# Side-chain replacements in a minibinder against a Bacillota TIR domain

## The starting design

The starting design is a helical minibinder of 90 residues, directed at a TIR domain-containing protein from Bacillota. All structures and binding outcomes here are computed, and none has been measured.

Target sequence: MFFNIQDLEKRANSKSLTESFASYELSSLNKSFDASKTYDIFLSHSYLDAKHIKLIRDDLISLGYSVYVDWIEDKSLDRTQVTSETAEQLRIRMKQSKCLFYATTENYQKSNWMPWELGYFDALKDKVAILPVKSRPDSSEQYNGTEYLGLYSYITLTEDTKQNECLWVNNNKDEYVKFDEWLEGKKPFIRNN

Starting binder sequence: MSRRERRRRRRERRRRRRREMFLKQMRFLYEHIEELFDRGEIEELEALKEALFESAEELDEEERDFYADMYFWFIGRVQKLLERLEERSR

In silico complex, binder last:
């Protein structure tokens, strides 16, 4: 199962969560530097509201993972931005993380920090996955990334055989592995149902 | 089919073909970067990073979103590969 905007919007409204408050909370999580800090997930995103990213982060934390959120809102990347102190801080947090999730909608339009982050993290640890956010509930297990996003596995949240919700890393609906096993170095493999 | 529909379809086909050619070039670039990294060619990788910046800066508004993404993906990758080579030399 994928995250979706309709559910996230309903949840944000029921919590009276606003864009400015969610943006403030995400930015405040990044204020202190600690070189010994580690994260399970570096959460990058684009084309998503801060209130939805906060809910996604909260869900990942409730599953037991530590999460660093890249909250930086961008204009178009240029040389000055990727050579900035901000870029250095992002590299530090990426080095502190076991994997990178890129949360995005299917309506991909503009580049921000995310392509640079994907290229860097791919060379760093080879643990990059897309976290698709659908417009509506979608029980299919299939995501087709466009362009370079199609090179990466994608994340779903589905119950295991013991009815526990967990994260799965998928190449397609028939080829997948548990996220925890993927972090240990296992690759998605074909399942015979 | 209307004249407007034919023009739209022609533009879409040209855009798709240009993107396909660009992706082929990026696949060759990926393999070339891997070869440079395997040989420890620091100066060549630094020059390539500069050329990627220059190419991104030359893009026009219409194609910037797609092509800039690929250039900055490679810039990020080359930057990390250079860091790995510097670590090996210490």
């Amino acid at each position: 199962m994928f995250f979706n905007i309709q559910d996230l919007e309903k949840r944000a409204n029921s919590k009276s969560l606003t864009e400015s408050f969610a943006s403030y909370e995400l930015s405040s999580l990044n204020k202190s530097f600690d070189a010994s800090k580690t994260y399970d997930i570096f959460l990058s995103h684009s084309y998503l509201d801060a209130k939805h990213i906060k809910l996604i982060r909260d869900d990942l934390i409730s599953l037991g993972y530590s999460v660093y959120v890249d909250w930086i809102e961008d204009k178009s990347l240029d040389r000055t931005q990727v050579t900035s102190e901000t870029a250095e801080q992002l590299r530090i947090r990426m080095k502190q993380s076991k994997c990178l999730f890129y949360a995005t909608t299917e309506n991909y339009q503009k580049s921000n920090w995310m392509p640079w982050e994907l290229g860097y993290f791919d060379a760093l640890k080879d643990k990059v996955a897309i976290l698709p956010v659908k417009s509506r509930p979608d029980s299919s297990e299939q995501y087709n990334g466009t362009e370079y996003l199609g090179l990466y596995s994608y994340i779903t949240l589905t119950e295991d055989t013991k009815q526990n919700e967990c994260l799965w890393v998928n190449n397609n609906k028939d080829e997948y592995v548990k996220f925890d096993e993927w972090l240990e170095g296992k690759k998605p493999f074909i399942r015979n149902n | 089919m209307s004249r407007r529909e034919r023009r739209r379809r022609r533009r879409e086909r040209r855009r798709r073909r240009r993107r396909e050619m660009f992706l082929k070039q990026m696949r060759f670039l990926y393999e070339h970067i891997e070869e440079l990294f395997d040989r420890g060619e620091i100066e060549e990788l630094e020059a390539l990073k500069e050329a990627l910046f220059e190419s991104a800066e030359e893009l026009d508004e219409e194609e910037r979103d797609f092509y800039a993404d690929m250039y900055f993906w490679f810039i990020g990758r080359v930057q990390k590969l250079l860091e790995r080579l510097e670590e090996r030399s210490r």

The binder's third helix makes most of the contacts, running along the target from the loop around Ser111, past Pro115 and Gly119, to Tyr120 and Ala123. Its second helix meets target Arg79 and Val82, and its first forms a salt bridge with target Glu147. Each variant is made from the running best and compared with it.

## Phe53Met

Phe53Met gives a poorer predicted binder, so the starting design remains the running best. Phe53, in the second helix, rests against target Arg79 and Val82. A flat ring may cover these side chains better than flexible methionine does, but the variant cannot be placed reliably enough to check.

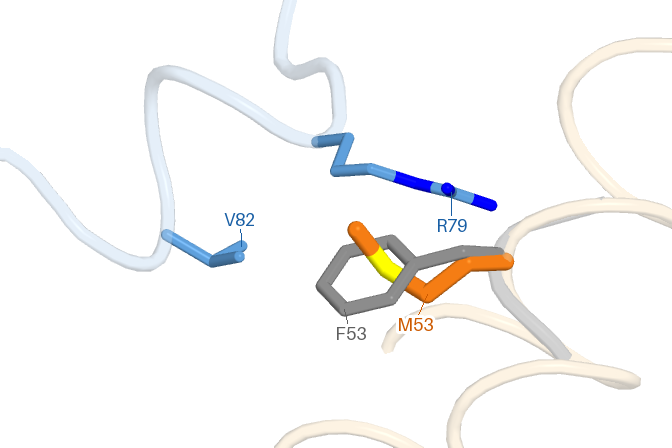
Phe53Met beside target Arg79 and Val82, with the old side chain in gray, the new one in orange and target residues in blue. Here and below, any dashes link polar atoms that lie close in one sampled model; the text counts only contacts that most of the models share.

## Trp73Met

With Trp73Met the modelled interaction gets stronger, and this variant becomes the running best. In the middle of the third helix, tryptophan lies against target Pro115, Leu118, Gly119 and Tyr148 and hydrogen-bonds to target Tyr152. Methionine gives up that bond and, in this model, the Leu118 contact, but packs against the rest, Tyr152 included. A slimmer, adaptable side chain may fit this largely nonpolar patch more comfortably.

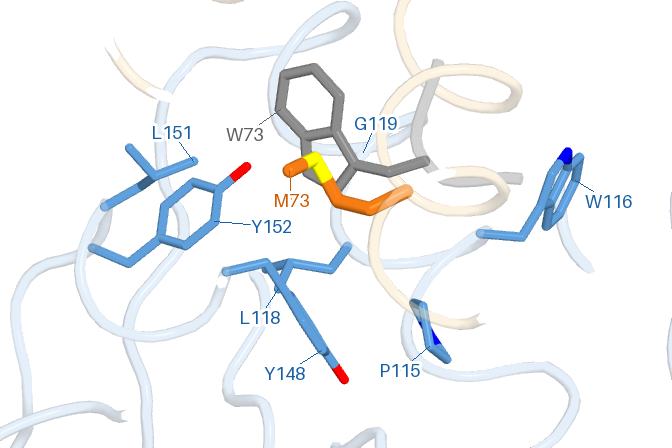
Trp73Met among target Pro115, Leu118, Gly119, Tyr148 and Tyr152.

## Phe66Tyr and Asp69Ser

Together, Phe66Tyr and Asp69Ser greatly improve predicted binding, and both are carried forward. Early in the third helix, the ring at 66 shifts from target Glu147 to Tyr108. Ser69 keeps the aspartate's packing against target Pro115 and Tyr148 while adding hydrogen bonds to target Ser111 and the Asn112 backbone. The binder's Asp65 backbone also bonds to that serine, and binder Ala68 reaches target Leu77.

A small, neutral hydroxyl plausibly tucks against this loop more easily than a carboxylate, which is costly to strip of water. Neither replacement is tested alone, so the credit cannot be divided.

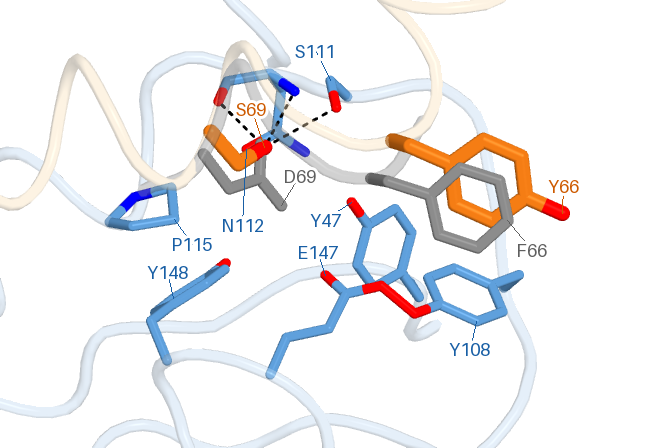
Phe66Tyr and Asp69Ser near target Tyr108, Ser111, Asn112, Pro115, Glu147 and Tyr148.

## Leu23Val and Gln79Lys

Leu23Val with Gln79Lys is predicted to be very harmful, and neither is kept. Leu23, in the first helix, only grazes target Glu147, whereas Gln79, in the third, packs against and hydrogen-bonds to target Trp116. Lysine cannot accept a hydrogen bond as glutamine can, and it would bring positive charge near target Arg91. Either could matter, but the variant has no dependable pose and the valine may contribute too.

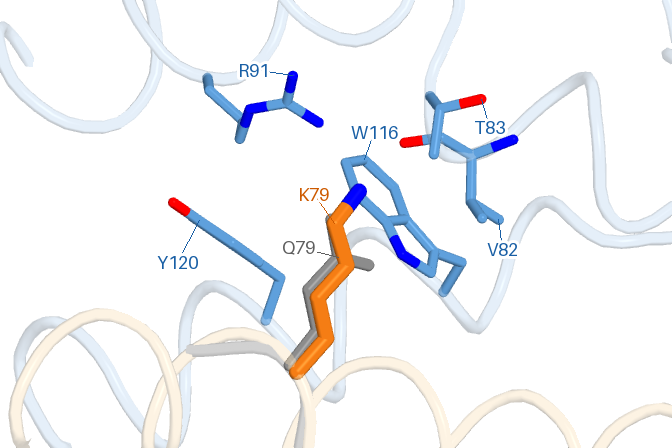
Gln79Lys, laid onto the earlier design's pose, near target Arg91, Trp116 and Tyr120.

## Asp65Glu

Asp65Glu reduces predicted binding and is dropped. At the start of the third helix, either residue bonds to target Ser111 through its backbone. The losses are elsewhere: binder Tyr66 leaves target Tyr108, and binder Met73 loses a contact it makes with target Leu118 in the running best. The longer side chain may nudge the helix in this particular design.

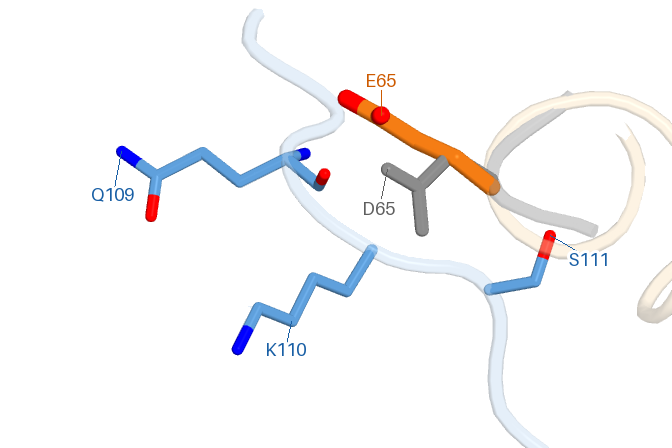
Asp65Glu beside target Gln109, Lys110 and Ser111.

## Phe72Tyr, Leu81Phe and Glu83Asp

Combining Phe72Tyr, Leu81Phe and Glu83Asp makes a much poorer predicted binder, leaving the running best as it is. All three lie in the third helix. Phe72 packs against target Leu77, Val82 and Trp113, Leu81 against target Ala123, and Glu83 against target Tyr120, to which it also hydrogen-bonds. The replacements add a hydroxyl, add bulk and shorten an acid, respectively. With no trustworthy pose, the contacts cannot show which matters.

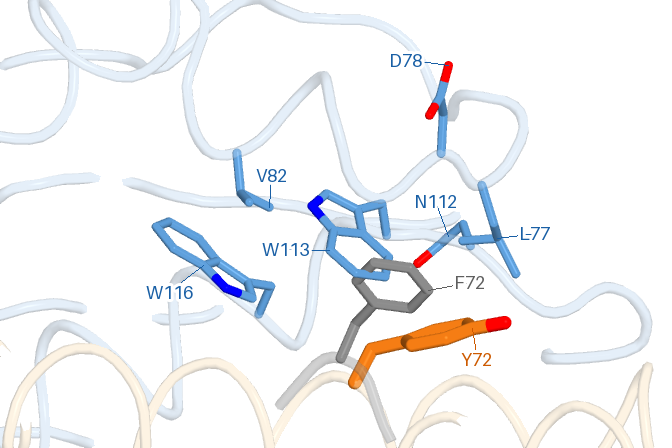
Phe72Tyr near target Leu77, Val82, Asn112, Trp113 and Trp116.

## Phe72Asn and Gly76Ser

The modelled interaction gets far weaker with Phe72Asn and Gly76Ser, and both are discarded. Asparagine removes the ring that covers target Leu77, Val82 and Trp113. One helical turn along, Gly76 lightly brushes target Trp116, Gly119 and Tyr120, where even serine might crowd the helix. Lost nonpolar packing and crowding are both plausible, though the variant's placement is too uncertain to confirm either.

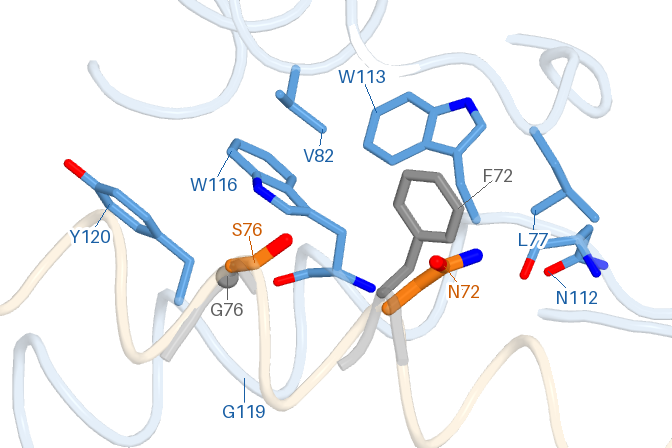
Phe72Asn and Gly76Ser, laid onto the earlier design's pose, near target Leu77, Val82, Trp113, Trp116, Gly119 and Tyr120.

## Glu57Ile and Ala68Arg

Predicted binding is sharply reduced by Glu57Ile and Ala68Arg, so the running best stands. Isoleucine removes the second helix's Glu57 salt bridge to target Arg79. In the third helix, arginine loses alanine's packing against target Leu77 and only skims target Asn112.

Binder Glu50, Phe53 and Arg64 also lose contacts with target Arg79, Val82 and Leu77, respectively. This whole flank seems to loosen, and new packing against target Lys110 and Tyr120 apparently does not compensate.

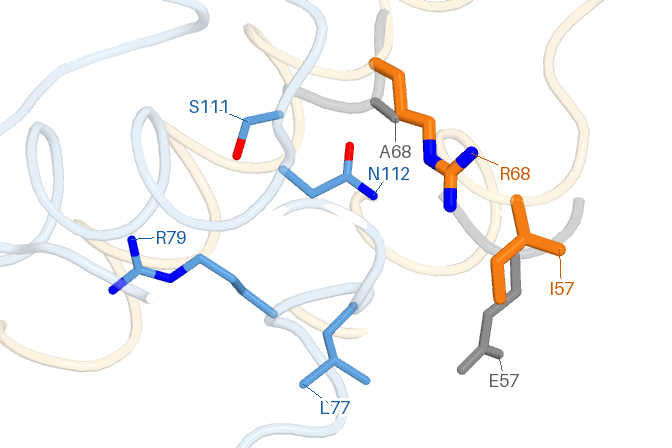
Glu57Ile and Ala68Arg near target Leu77, Arg79, Ser111 and Asn112.

## Phe74Thr and Gln79His

Phe74Thr plus Gln79His yields a far poorer predicted binder and is not carried forward. Threonine loses the light touch of Phe74 on target Leu151. Histidine trades the hydrogen bond and packing at target Trp116 for packing against target Arg91 and Tyr120.

In the first helix, binder Arg27 leaves target Leu151 and binder Tyr30 leaves target Asp122. Phe74 may help brace that helix from within the binder, although its role cannot be separated from the change at 79.

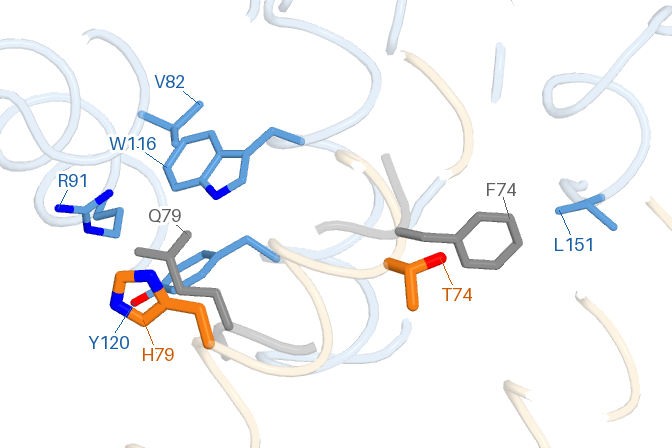
Phe74Thr and Gln79His near target Arg91, Trp116, Tyr120 and Leu151.

## Glu35Arg and Lys80Gly

Glu35Arg and Lys80Gly are predicted to be helpful as a pair, and both enter the running best. Position 35, in the first helix, has no consistent target contact either way. Lys80, in the third, packs against target Tyr120, Ala123 and Leu124, but sits close to the like charge of target Lys95. Glycine removes that charge and leaves only faint contact.

Relief of repulsion and crowding may let the helix reseat, though a contribution from Arg35 is not excluded. Binder Tyr30, Gln79 and Arg84 gain packing against target Leu151, Tyr120 and Leu124, respectively. Binder Ala68 and Phe72 leave target Leu77 and Val82, and the Gln79 hydrogen bond to target Trp116 disappears.

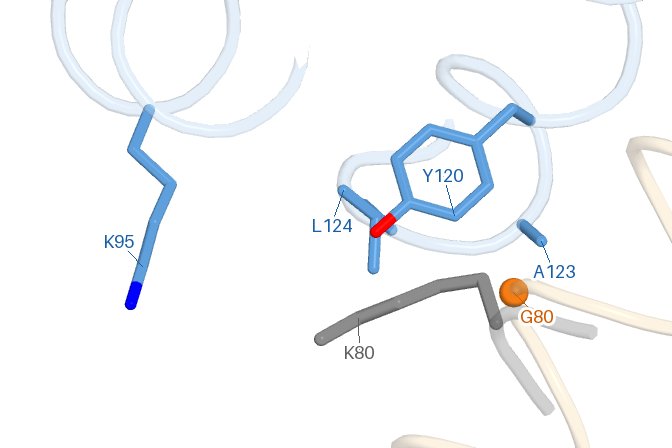
Lys80Gly beside target Lys95, Tyr120, Ala123 and Leu124.

## Asp65Glu and Phe72Tyr

Predicted binding is essentially unchanged by Asp65Glu with Phe72Tyr, and neither is adopted. Asp65 now only brushes target Tyr108 and Lys110, while Glu65 makes backbone hydrogen bonds with target Ser111. Tyr72 keeps the ring's contact with target Asn112 and adds Trp113. These extra contacts bring no evident benefit, and the earlier cost of Glu65 seems to depend on the surrounding sequence.

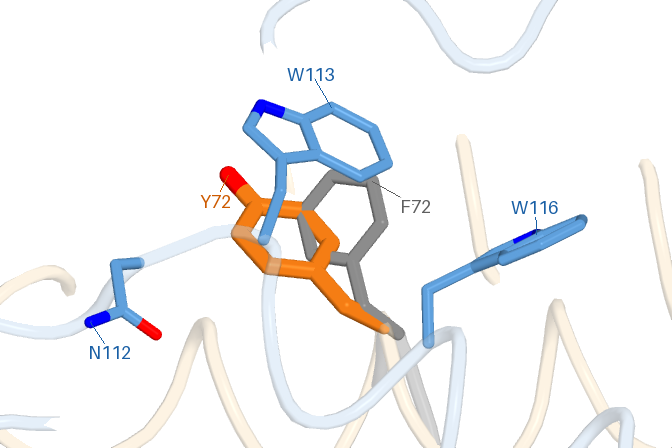
Phe72Tyr beside target Asn112, Trp113 and Trp116.

## Glu20Ala and Leu23Phe

Glu20Ala and Leu23Phe, both in the first helix, are predicted to be harmless, but they do not displace the running best. Position 20 stays clear of the target. Phenylalanine packs against target Gly150, where leucine only grazes Glu147, Gly150 and Leu151. This edge of the interface appears to have room for a ring without rewarding it.

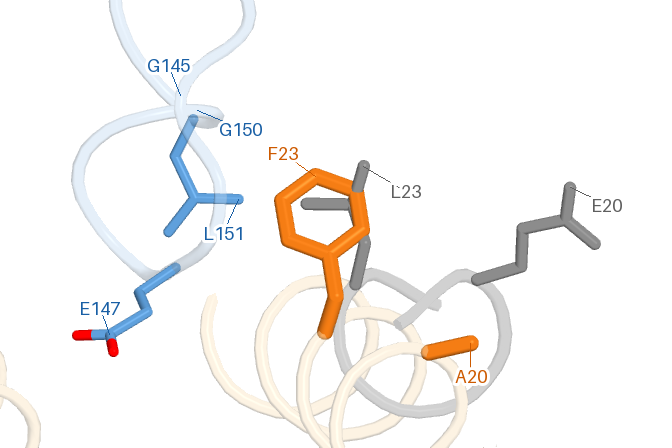
Glu20Ala and Leu23Phe near target Glu147, Gly150 and Leu151.

## Ile75Gln and Gly80Lys

With Ile75Gln and Gly80Lys, the modelled interaction gets much weaker, and the pair is set aside. Ile75, in the third helix, lightly touches target Trp116, and the polar glutamine makes similarly faint contact there and with target Arg79. Lys80 again packs against target Tyr120, Ala123 and Leu124, while binder Arg84 loses its contact with that leucine. This fits the idea that a long side chain at 80 holds the helix away, but the glutamine may share responsibility.

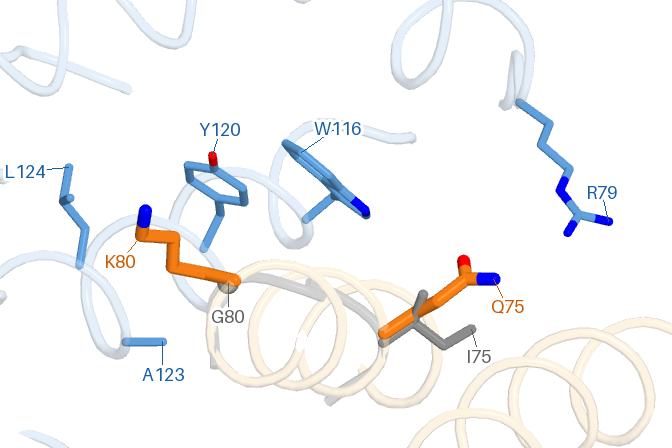
Ile75Gln and Gly80Lys near target Arg79, Trp116, Tyr120, Ala123 and Leu124.

## Phe72Tyr

On its own, Phe72Tyr leaves predicted binding about the same, and phenylalanine stays. Tyrosine retains the packing against target Asn112 and extends it to Leu77 and Trp113. The site evidently accepts either ring in this design, so the hydroxyl is not an obvious explanation for the earlier result with Leu81Phe and Glu83Asp.

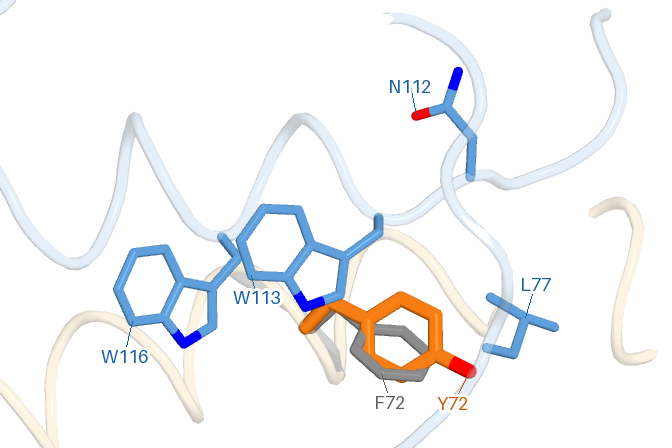
Phe72Tyr beside target Leu77, Asn112, Trp113 and Trp116.

## Ala68Ser

Ala68Ser makes no clear difference to the modelled interaction and is not kept. In the running best, Ala68 has no lasting target contact, and serine merely brushes target Ser111. A small side chain seems to be tolerated beside this loop whether or not it is polar.

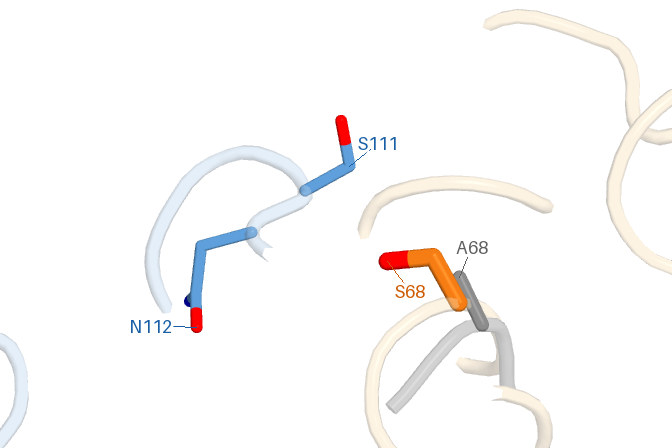
Ala68Ser next to target Ser111 and Asn112.

## Phe22Val, Leu81Phe and Glu83Asp

Phe22Val, Leu81Phe and Glu83Asp produce a better predicted binder, which becomes the running best. Valine gives up the first-helix contact of Phe22 with target Glu147. Phe81 packs against target Ala123 as leucine does, and Asp83 preserves the packing and hydrogen bond at target Tyr120.

The new feature is a salt bridge from binder Glu87 to target Lys95, perhaps reflecting a small shift at the helix end. No single replacement can be credited. Leu81Phe and Glu83Asp also appear in a much poorer predicted binder containing Lys80 and Tyr72, so their effect may depend on their neighbours.

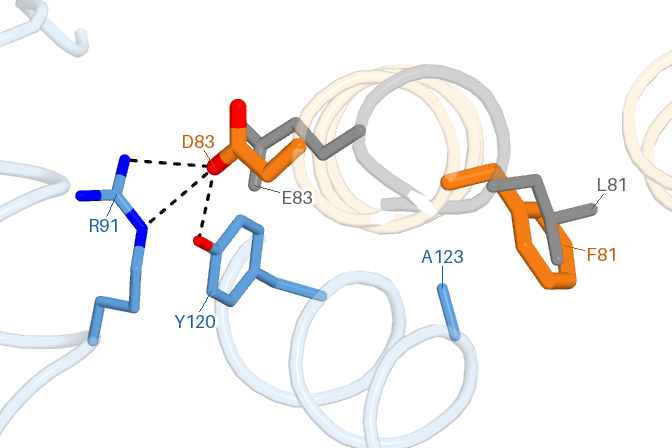
Leu81Phe and Glu83Asp near target Arg91, Tyr120 and Ala123.

## The best design

The overall best carries Phe22Val, Glu35Arg, Phe66Tyr, Asp69Ser, Trp73Met, Lys80Gly, Leu81Phe and Glu83Asp. It is a far better predicted binder than the starting design, and its interface is modelled with confidence.

Final binder sequence: MSRRERRRRRRERRRRRRREMVLKQMRFLYEHIERLFDRGEIEELEALKEALFESAEELDEEERDYYASMYFMFIGRVQGFLDRLEERSR

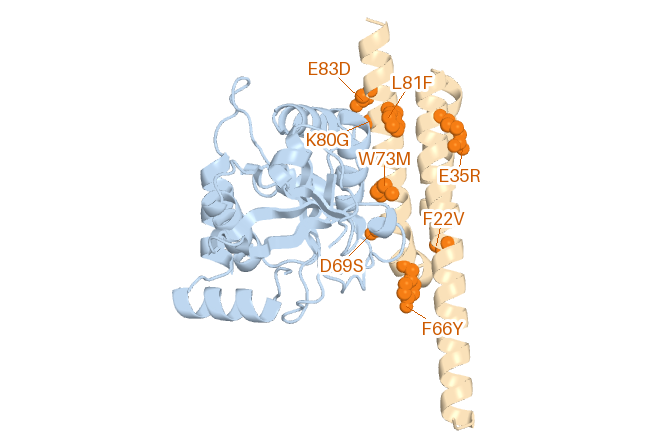
The final complex, with the target in pale blue, the binder in pale orange and side chains that differ from the start as orange spheres.

## What this target wants

The predictions favor a binder whose third helix carries the interface. At one end, a small hydroxyl at 69 and the nearby binder backbone hydrogen-bond to the target's Ser111–Asn112 loop. In the middle, flexible, nonpolar Met73 fits among target Pro115, Leu118, Gly119, Tyr148 and Tyr152, and it is the one favorable replacement tested alone. Either phenylalanine or tyrosine serves at 72, against target Asn112 and Trp113, while binder Ile75 and Gln79 cover target Trp116.

Further along, the favored design has glycine at 76 and 80, a nonpolar residue at 81 against target Ala123, and an acid at 83 bonding to target Tyr120. Charges are complementary, with binder Arg77 meeting target Asp122 and binder Glu87 meeting target Lys95. The first helix adds support through Leu23, Met26, Arg27 and Tyr30, chiefly along the target stretch from Glu147 to Tyr152.

The predictions disfavor methionine at 53. Less certainly, because these come from combined replacements, they argue against lysine at 80, lysine or histidine at 79, arginine at 68, serine at 76, loss of the acid at 57, and polar substitutes for Ile75 or the rings at 72 and 74. Extra contacts alone often leave predicted binding unchanged, so the better guide is a close fit with compatible charges.